# A nanobody against a flavodoxin domain-containing protein

The target is a flavodoxin domain-containing protein from Eggerthia catenaformis, possibly a single domain of it. The site spans a helix rich in aspartates, a neighbouring strand and nearby loops. All structures and outcomes here are computed predictions, and none has been measured.

Target sequence: MNIAVVCSSKNKLTLQLADELARYGKTHVIEINEYDFNQKTDLLILGFSSLPQEKKIIKSFISKLSRAHVSNFALFSTYHMNDRRMQDIISYAIKKDLPLMREQCCCKLPLFSKKLPDDIKQLSRCYIDDMITICEHYY

Starting nanobody: DVQLQESGGGLVQAGGSLRLSCAASGSLSDFDMVGWWRQAPGKEREFVARIFRGYPPRLADSVKGRFTISIDSAENTLALQMNRLKPEDTAVYYCFAYRGELYWGQGTQVTVSS

Folding the sequences together gives this model.
């Protein structure tokens, strides 16, 4: 199964979460501007944060995706206060008729931590393993 | 705001059984993922069993065939049935629930003597 983990954020905690997912998905994080839209991807996971400057980048990226090259599209996000960014991006992806999985990973992060908490790392490992299983057995 | 309370731990002989229970202050069906981790002395916390909402349970390879995880909707409890216990199963067992945030119980001690 060809897995791509793409991250729009320069936020260090969000990148650490993306890296955890990518390593356990046997791949590496692709910076959002470096993704090859012509490659075939069985599971594309897009990661982002709540930072205001990411909104346009995320939507521009999503607008270039198609069912012709992406079989399953999933989202993970980080936030400190509220998850409105995730809901906005879900709505946009649905309007674009993308193969969006309903199994999102939306993680509240501590305000002052410089490292992902160990329990969030363990959760992310469960999430990617479950996403792979879902794609192989249920989709 | 969500509180989880484990019960059912104790001392048991190798080959024996225990059933752990986790009571939640909120409906367990509202969480995306619920499950059990354990931590042996001097070791990192490790995955035991989980339920991702809408999918069959997943268990760690080390406990497959011996442990069963289930939700009792009527009692709003998460259970872990542990059979054919081994000394290596000795640990503090933690209930967890996830929805945006991760919630942990305080843990219950399981000790398996040889």
């Amino acid at each position: 199964m060809n897995i791509a983990v793409v991250c729009s954020s320069k936020n260090k905690l969000t990148l650490q979460l993306a890296d955890e997912l990518a390593r356990y998905g046997k791949t590496h994080v692709i910076e959002i501007n470096e993704y090859d839209f012509n490659q075939k991807t069985d599971l594309l996971i897009l990661g982002f944060s709540s930072l205001p400057q990411e909104k346009k980048i995320i939507k521009s990226f999503i607008s270039k995706l198609s069912r012709a090259h992406v079989s399953n599209f999933a989202l993970f996000s980080t936030y400190h206060m509220n998850d409105r960014r995730m809901q906005d991006i879900i709505s946009y992806a649905i309007k674009k008729d993308l193969p969006l999985m309903r199994e999102q990973c939306c993680c509240k992060l501590p305000l002052f931590s410089k490292k992902l908490p160990d329990d969030i790392k363990q959760l992310s490992r469960c999430y990617i393993d479950d996403m792979i299983t879902i794609c192989e057995h249920y989709y | 705001d969500v509180q989880l309370q484990e019960s059912g731990g104790g001392l048991v002989q190798a080959g024996g059984s225990l059933r752990l229970s986790c009571a939640a202050s909120g409906s367990l069906s509202d969480f995306d993922m619920v499950g059990w981790w354990r931590q042996a002395p001097g070791k990192e916390r490790e995955f035991v069993a989980r339920i991702f909402r809408g999918y069959p349970p997943r268990l760690a390879d080390s406990v497959k065939g011996r442990f069963t995880i289930s939700i009792d909707s009527a009692e709003n409890t998460l259970a872990l049935q542990m059979n054919r216990l081994k000394p290596e199963d000795t640990a503090v067992y933690y209930c967890f629930a996830y929805r945006g945030e991760l919630y942990w119980g305080q843990g219950t001690q399981v000790t398996v003597s040889s």

Residues are numbered sequentially along each chain, not by an antibody convention. Each design mutates the incumbent, the best binder so far, and is compared with it.

## Where CDR2 and CDR3 meet the target

Design 1 changes tyrosine 55 to arginine and glycine 100 to asparagine. In the binder's CDR2 loop, Tyr55 hydrogen-bonds to target Glu103 and touches Ile134 and Tyr138. In CDR3, Gly100 pairs backbones with target Lys108. Which way does predicted affinity shift?

Result: Downward; affinity is predicted to drop. Arg55 forms a salt bridge with target Glu103, and Asn100 reaches target Tyr79 and Asp83. However, Arg55 sits near the target's positive Arg102, and packing on Tyr138 disappears. In this setting, the costs may outweigh the gains.

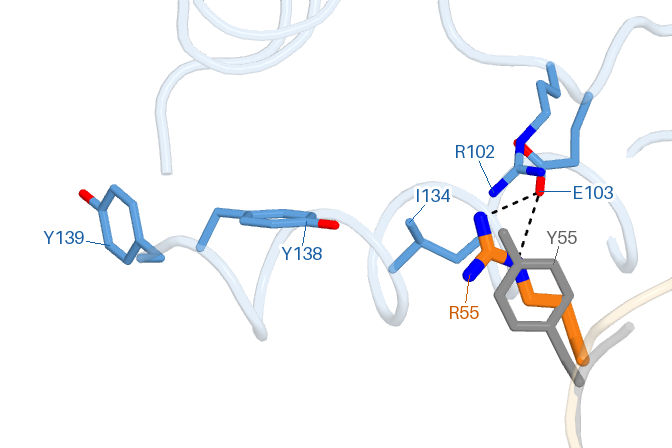
Tyrosine 55 to arginine near target Arg102, Glu103, Ile134 and Tyr138, with the old side chain gray, the new one orange and target residues blue. These views use one predicted model apiece and draw its polar contacts as dashes; some don't hold up in repeat predictions, and the text doesn't count them.

Design 2 changes leucine 102 to phenylalanine in CDR3, where Leu102 rests against target Asp119. Is binding predicted to be more or less avid?

Result: Less avid, as modelled. Phe102 keeps that contact and adds target Leu123, so the contacts do not explain the decline.

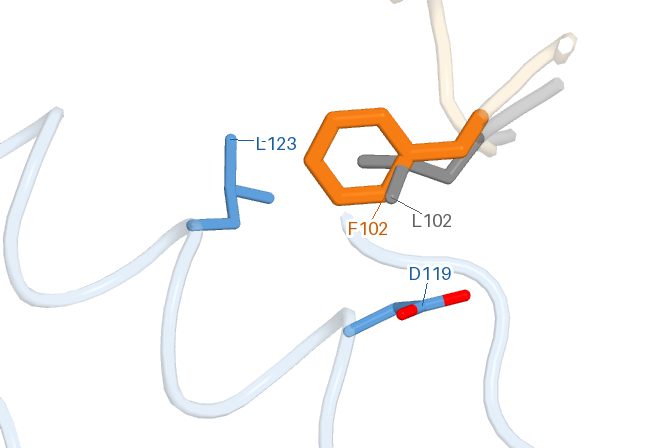
Leucine 102 to phenylalanine beside target Asp119 and Leu123.

Design 3 changes tyrosine 98 to lysine and glycine 100 to phenylalanine. Tyr98, in CDR3, hydrogen-bonds to the backbone of target Cys106 and leans on Leu123, while Gly100 meets target Lys108. Does this damage the interface?

Result: Yes, binding is expected to suffer badly. No reliable pose emerges. A charge beside the hydrophobic target Leu123, or a bulky ring in place of glycine, could be responsible.

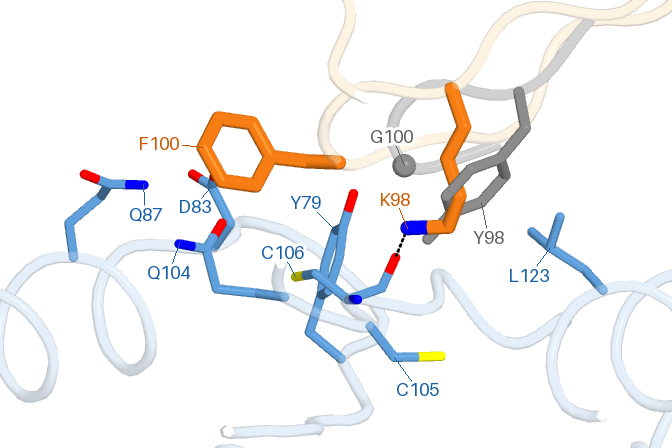
Tyrosine 98 to lysine and glycine 100 to phenylalanine near target Tyr79, Asp83, Cys106 and Leu123.

Design 4 changes proline 56 to isoleucine and leucine 102 to alanine. Pro56, in CDR2, touches target Tyr138, and Leu102 touches target Asp119. In which direction does computed affinity move?

Result: Neither; predicted affinity is about unchanged. The binder shifts, with Ile56 against target Thr133 and Ile134 and Ala102 making no lasting contact. Binder Tyr55 leaves target Glu103, while binder Asp32 and Trp37 gain contacts, perhaps offsetting the losses.

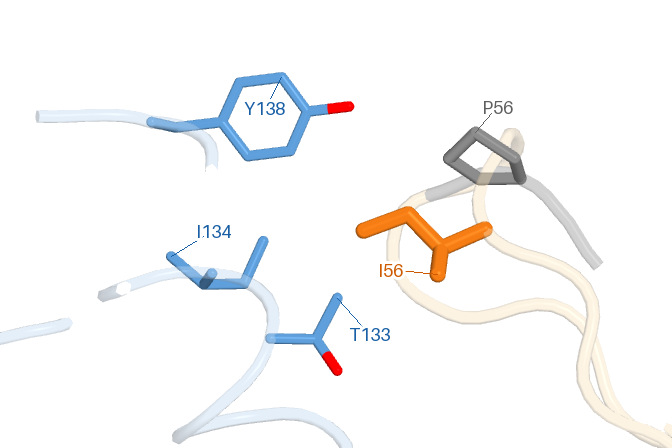
Proline 56 to isoleucine near target Thr133, Ile134 and Tyr138.

## The acidic helix and its surroundings

Design 5 changes arginine 50 to glutamate. Arg50, in CDR2, lies against target Cys126 and forms salt bridges with Asp129 and Asp130. Is the binder expected to hold on more or less avidly?

Result: Much less avidly, the prediction suggests, and its placement becomes uncertain. Reversing the charge probably turns attraction to the aspartates into repulsion.

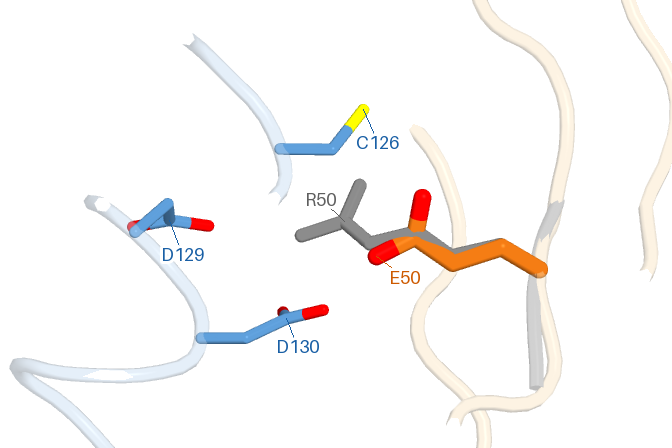
Arginine 50 to glutamate, overlaid on the earlier design's pose, near target Cys126, Asp129 and Asp130.

Design 6 changes phenylalanine 52 to tryptophan in CDR2. Phe52 sits against target Glu103 and Asp130. Is the interface harmed?

Result: No, binding is predicted to benefit, and this design becomes the incumbent. Trp52 keeps those contacts, reaches target Tyr127 and hydrogen-bonds to Asp130. Its larger ring, with an NH donor that phenylalanine lacks, plausibly suits this partly polar pocket. Elsewhere, binder Tyr98 gains a bond to target Gln104 and Gly100 one to target Tyr79, while binder Met33 loses its packing.

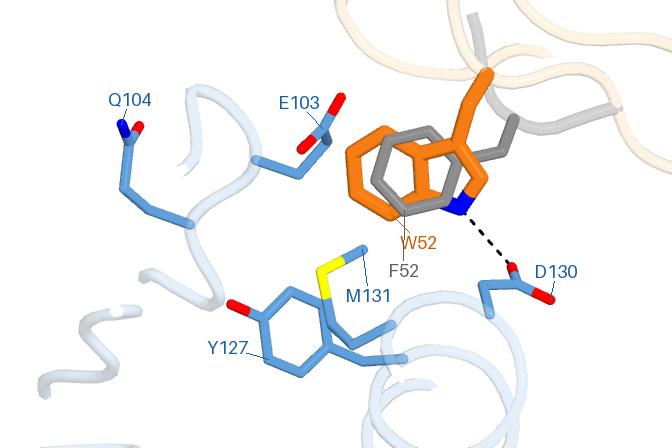
Phenylalanine 52 to tryptophan among target Glu103, Tyr127 and Asp130.

Design 7 changes arginine 50 to serine and glycine 100 to valine. Arg50 pairs with the target aspartates, and the Gly100 backbone bonds to target Tyr79. Which way does modelled affinity go?

Result: Downward; affinity is expected to drop sharply. Ser50 only grazes target Cys126 and Asp130, and Val100 just brushes target Tyr79, Asp83 and Cys106. The missing salt bridges are a plausible cause, though valine may contribute.

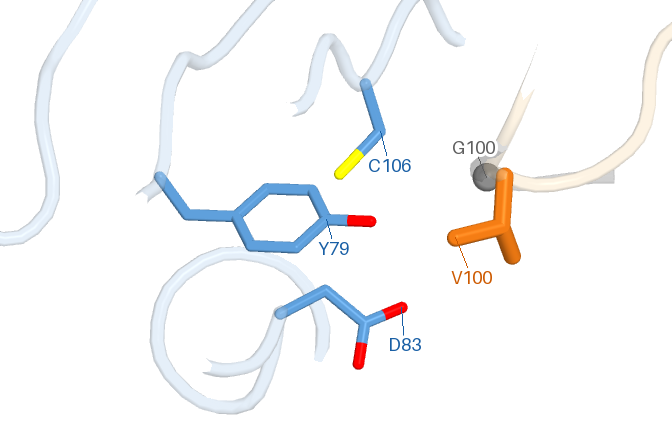
Glycine 100 to valine near target Tyr79, Asp83 and Cys106.

Design 8 changes proline 56 to valine, at the contact with target Tyr138. Is the computed binding more or less avid?

Result: Far less avid, by prediction. Val56 meets target Ile134 instead, and binder Arg53 and Tyr55 lose their hydrogen bonds to target Arg102 and Glu103. Proline may help shape CDR2, but design 4 tolerates isoleucine in another setting, so the size of this loss is unexplained.

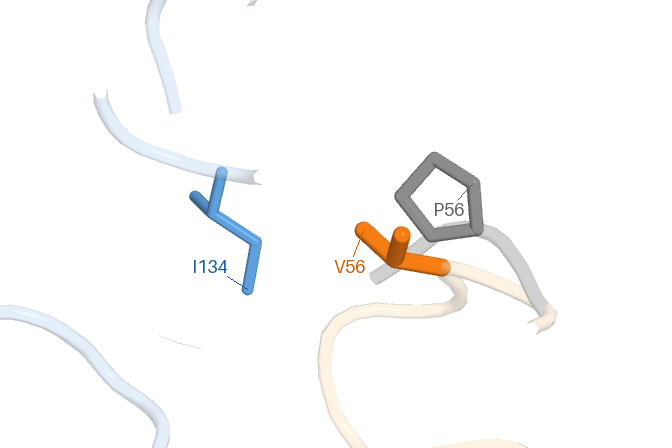
Proline 56 to valine beside target Ile134, with the old binder overlaid on the new pose.

Design 9 changes arginine 50 to lysine and glutamate 101 to aspartate. Arg50 engages target Asp129 and Asp130, while Glu101, in CDR3, forms a salt bridge with target Lys108. Does the interface suffer?

Result: Yes, predicted binding suffers severely, with no dependable pose. Both charges are preserved, so reach and shape probably matter: lysine lacks arginine's broad bonding tip, and aspartate is shorter than glutamate.

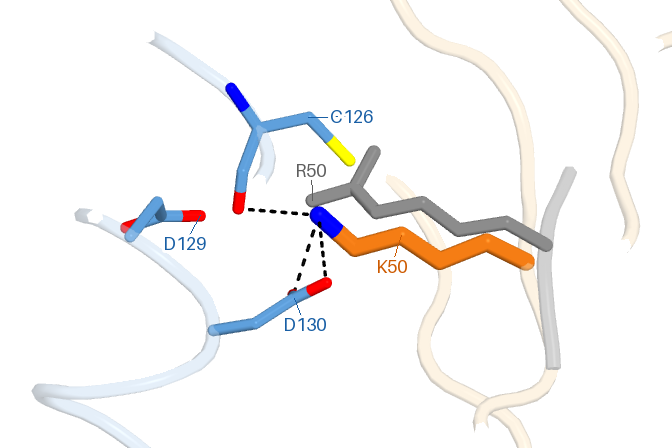
Arginine 50 to lysine near target Cys126, Asp129 and Asp130.

## From the strand edge to the helix

Design 10 changes arginine 53 to methionine and tyrosine 98 to leucine. Arg53, in CDR2, bonds through its backbone to target Arg102, a like charge. Tyr98 bonds to the backbone of target Gln104 and Cys106 and touches Leu123. Where does predicted affinity head?

Result: Downward; computed affinity falls. Met53 keeps the backbone bond without the repulsion, but Leu98 touches only target Cys105, and binder Glu101 loses its salt bridge. Leucine's inability to bond to the strand may outweigh any relief at position 53.

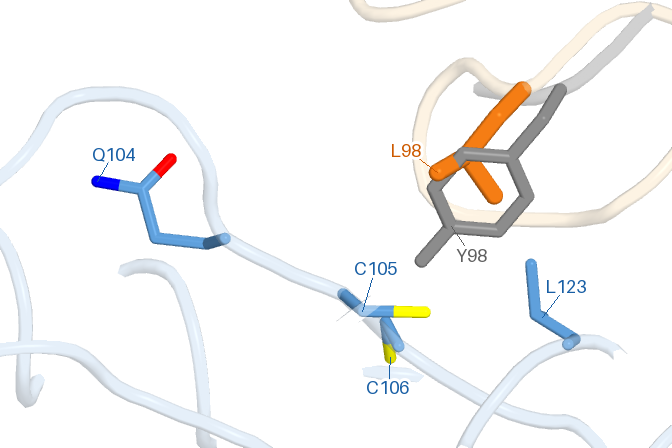
Tyrosine 98 to leucine near target Gln104, Cys105, Cys106 and Leu123.

Design 11 changes tyrosine 55 to phenylalanine and tyrosine 98 to glutamate. Tyr55 bonds to target Glu103, and Tyr98 to the target strand. Is the nanobody predicted to bind more or less avidly?

Result: Much less avidly, as modelled, and no convincing pose is found. Phenylalanine lacks the bonding hydroxyl, and glutamate brings negative charge to an acidic site. Either could be costly.

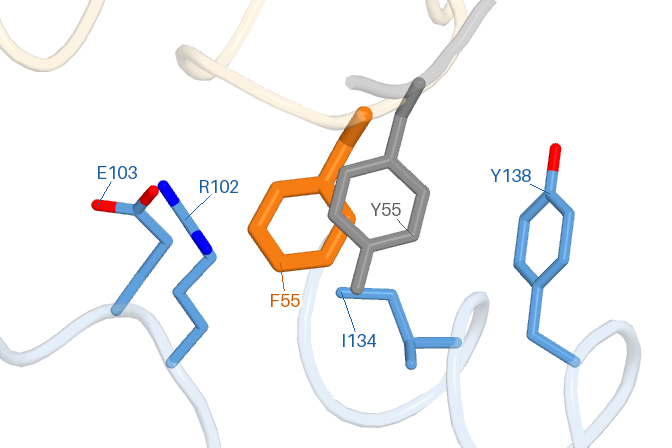
Tyrosine 55 to phenylalanine near target Arg102, Glu103, Ile134 and Tyr138.

Design 12 changes glycine 100 to aspartate and glutamate 101 to tryptophan. Gly100 bonds to target Tyr79, and Glu101 pairs with target Lys108. Is the interface damaged?

Result: Yes, binding is predicted to suffer greatly. Asp100 retains the backbone bond and Trp101 lies against target Lys108, but the salt bridge is gone. Asp100 may also repel the nearby target Asp83.

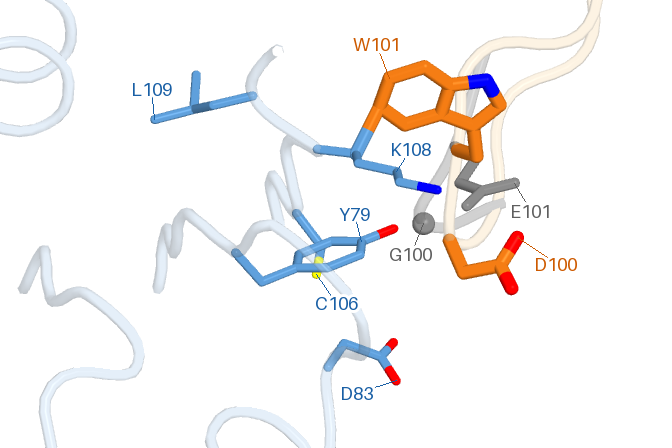
Glycine 100 to aspartate and glutamate 101 to tryptophan near target Tyr79, Asp83 and Lys108.

Design 13 changes tyrosine 55 to phenylalanine and arginine 58 to glutamine. Tyr55 bonds to target Glu103. Arg58, in CDR2, forms salt bridges with target Asp129 and Asp130 and a hydrogen bond with Thr133. How is affinity expected to shift?

Result: Downward; predicted affinity drops steeply, and the pose is unresolved. Removing both a hydroxyl and a positive charge probably leaves CDR2 poorly matched to the acidic surface.

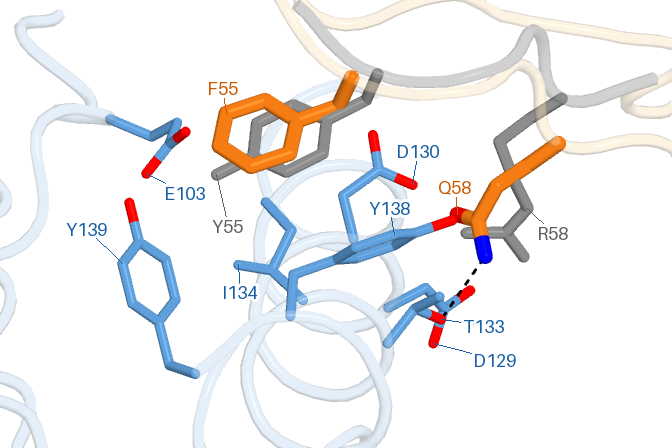
Tyrosine 55 to phenylalanine and arginine 58 to glutamine near target Glu103, Asp129, Asp130 and Thr133.

Design 14 changes arginine 58 to lysine and glutamate 101 to aspartate. Arg58 holds target Asp129, Asp130 and Thr133, while Glu101 holds target Lys108. Is the modelled binding more or less avid?

Result: Less avid, the prediction suggests. Lys58 keeps the same partners, but Asp101 touches target Lys108 without a salt bridge, and binder Gly100 loses its bond to target Tyr79. The shorter acid may be at fault, although it is not tested alone.

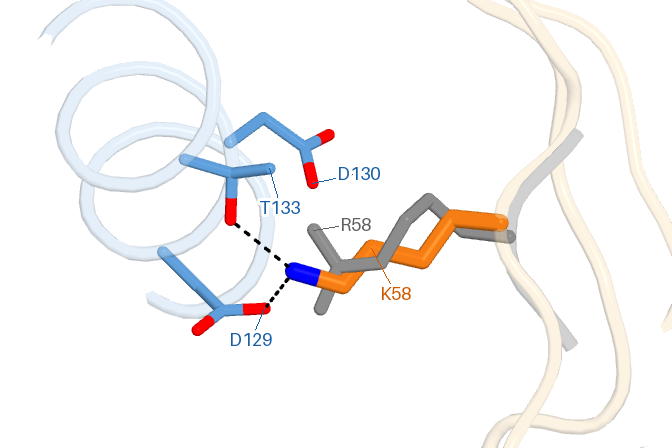
Arginine 58 to lysine near target Asp129, Asp130 and Thr133.

## Around target Glu103, Tyr79 and Cys106

Design 15 changes tyrosine 55 to arginine and glycine 100 to asparagine, now alongside Trp52. Tyr55 contacts target Glu103, Ile134 and Tyr138, and Gly100 bonds to target Tyr79. Does this damage the interface?

Result: No, binding is expected to benefit, and this design becomes the incumbent. Arg55 forms a salt bridge with target Glu103 and touches Ile134, though it remains near Arg102. Asn100 hydrogen-bonds to target Tyr79 and Asp83 and pairs backbones with Lys108.

Design 1 differs only in lacking Trp52, so the pair's value depends on that residue. Perhaps Trp52 seats the loops so that Asn100 can bond to target Tyr79, but neither new mutation can be credited alone.

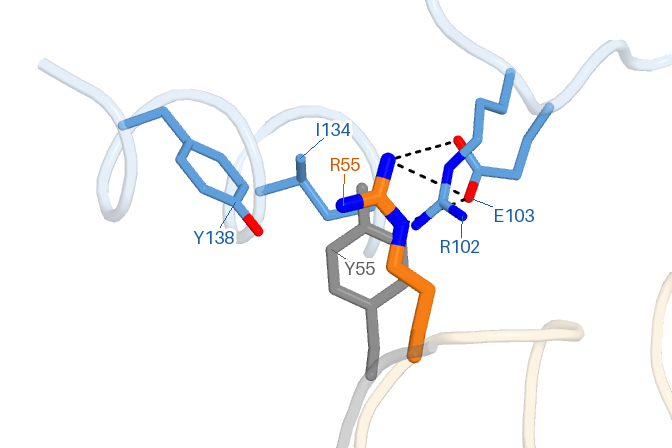
Tyrosine 55 to arginine near target Arg102, Glu103, Ile134 and Tyr138.

Design 16 changes tyrosine 98 to serine. Tyr98 bonds to the backbone of target Cys106 and rests on Leu123. Which way does computed affinity move?

Result: Downward; affinity is predicted to fall a long way. Ser98 has no stable target contact, and binder Asn100 loses its bond to target Tyr79. Serine offers a hydroxyl, but is probably too short to reach the strand or pack against the helix.

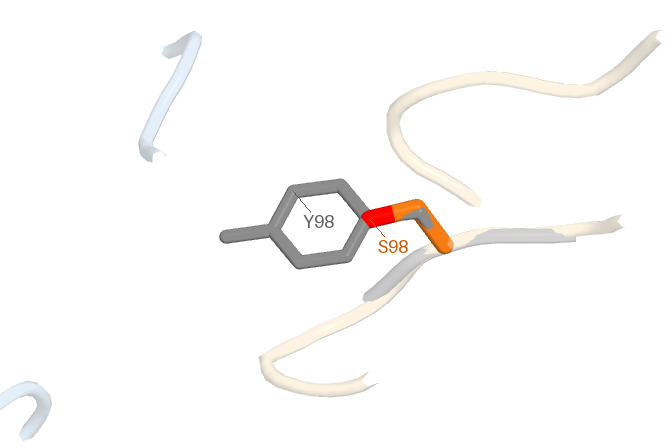
Tyrosine 98 to serine, with the old binder overlaid on the new pose and no target residue near enough to draw.

Design 17 changes arginine 50 to asparagine and tyrosine 98 to methionine. Arg50 contacts target Cys126, Asp129 and Asp130, and Tyr98 spans target Cys106 and Leu123. Is the nanobody expected to bind more or less avidly?

Result: Less avidly, by prediction. Asn50 hydrogen-bonds to target Asp130 and Met98 still touches target Leu123, but their predecessors' salt bridges and strand bond are lost. Binder Arg58 also releases target Asp129 and Thr133. The remaining contacts probably compensate only in part.

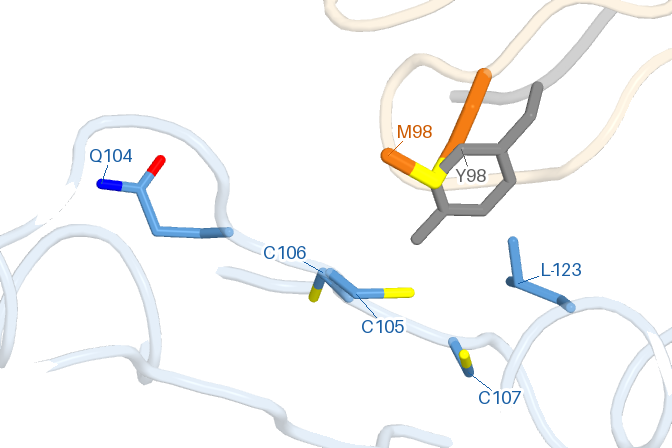
Tyrosine 98 to methionine near target Gln104, Cys106 and Leu123.

Design 18 changes arginine 55 to asparagine and asparagine 100 to histidine. Arg55 pairs with target Glu103, and Asn100 bonds to target Tyr79, Asp83 and Lys108. Is the interface harmed?

Result: Yes, modelled binding suffers heavily. Asn55 makes a hydrogen bond to target Glu103 in place of the salt bridge, and His100 merely rests against target Asp83. Weaker polar anchoring in both loops is the probable cause.

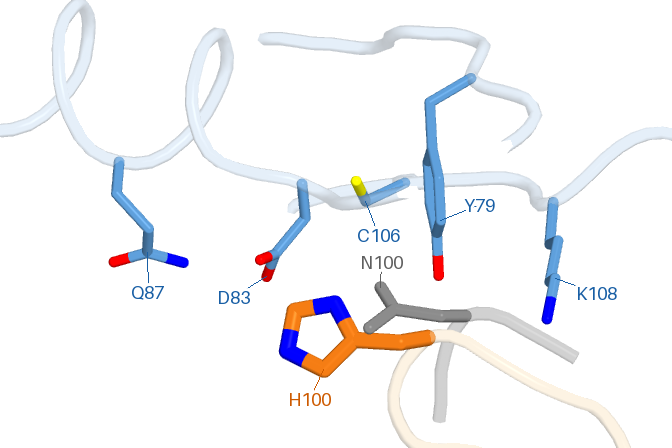
Asparagine 100 to histidine near target Tyr79, Asp83 and Lys108.

## The whole interface

The best design is design 15, which carries phenylalanine 52 to tryptophan, tyrosine 55 to arginine and glycine 100 to asparagine. It is predicted to bind better than the starting nanobody, and its modelled interface is moderately confident.

Final nanobody: DVQLQESGGGLVQAGGSLRLSCAASGSLSDFDMVGWWRQAPGKEREFVARIWRGRPPRLADSVKGRFTISIDSAENTLALQMNRLKPEDTAVYYCFAYRNELYWGQGTQVTVSS

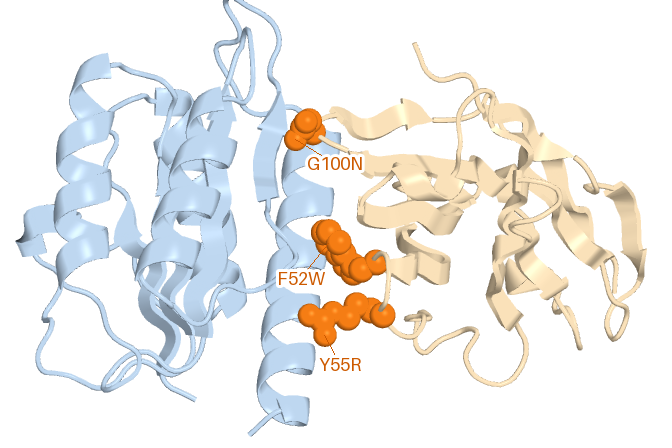
The final complex, with the target pale blue, the binder pale orange and side chains that differ from the start as orange spheres.

In CDR2, the predictions favor positive charge facing the target's Asp129 and Asp130, supplied by Arg50 and Arg58. Lysine can make the same contacts at 58, though the design carrying it fares worse. Position 52 suits tryptophan, which packs on target Tyr127 and bonds to Asp130. With Trp52 present, the predictions favor Arg55 facing target Glu103, together with Asn100.

In CDR3, they favor tyrosine at 98 to link the target's strand and helix, a small neutral amide at 100 for target Tyr79 and Asp83, and glutamate at 101 to reach target Lys108. Binder Leu102 and the framework's Trp37 and Trp104 complete the contact along the helix, from target Asp119 to Leu123.

The clearest changes to avoid, each predicted to be harmful alone, are glutamate at 50, valine at 56, serine at 98 and phenylalanine at 102. Paired mutations also caution against charge at 98, bulky or acidic residues at 100, and removing the salt bridges at 50, 58 or 101.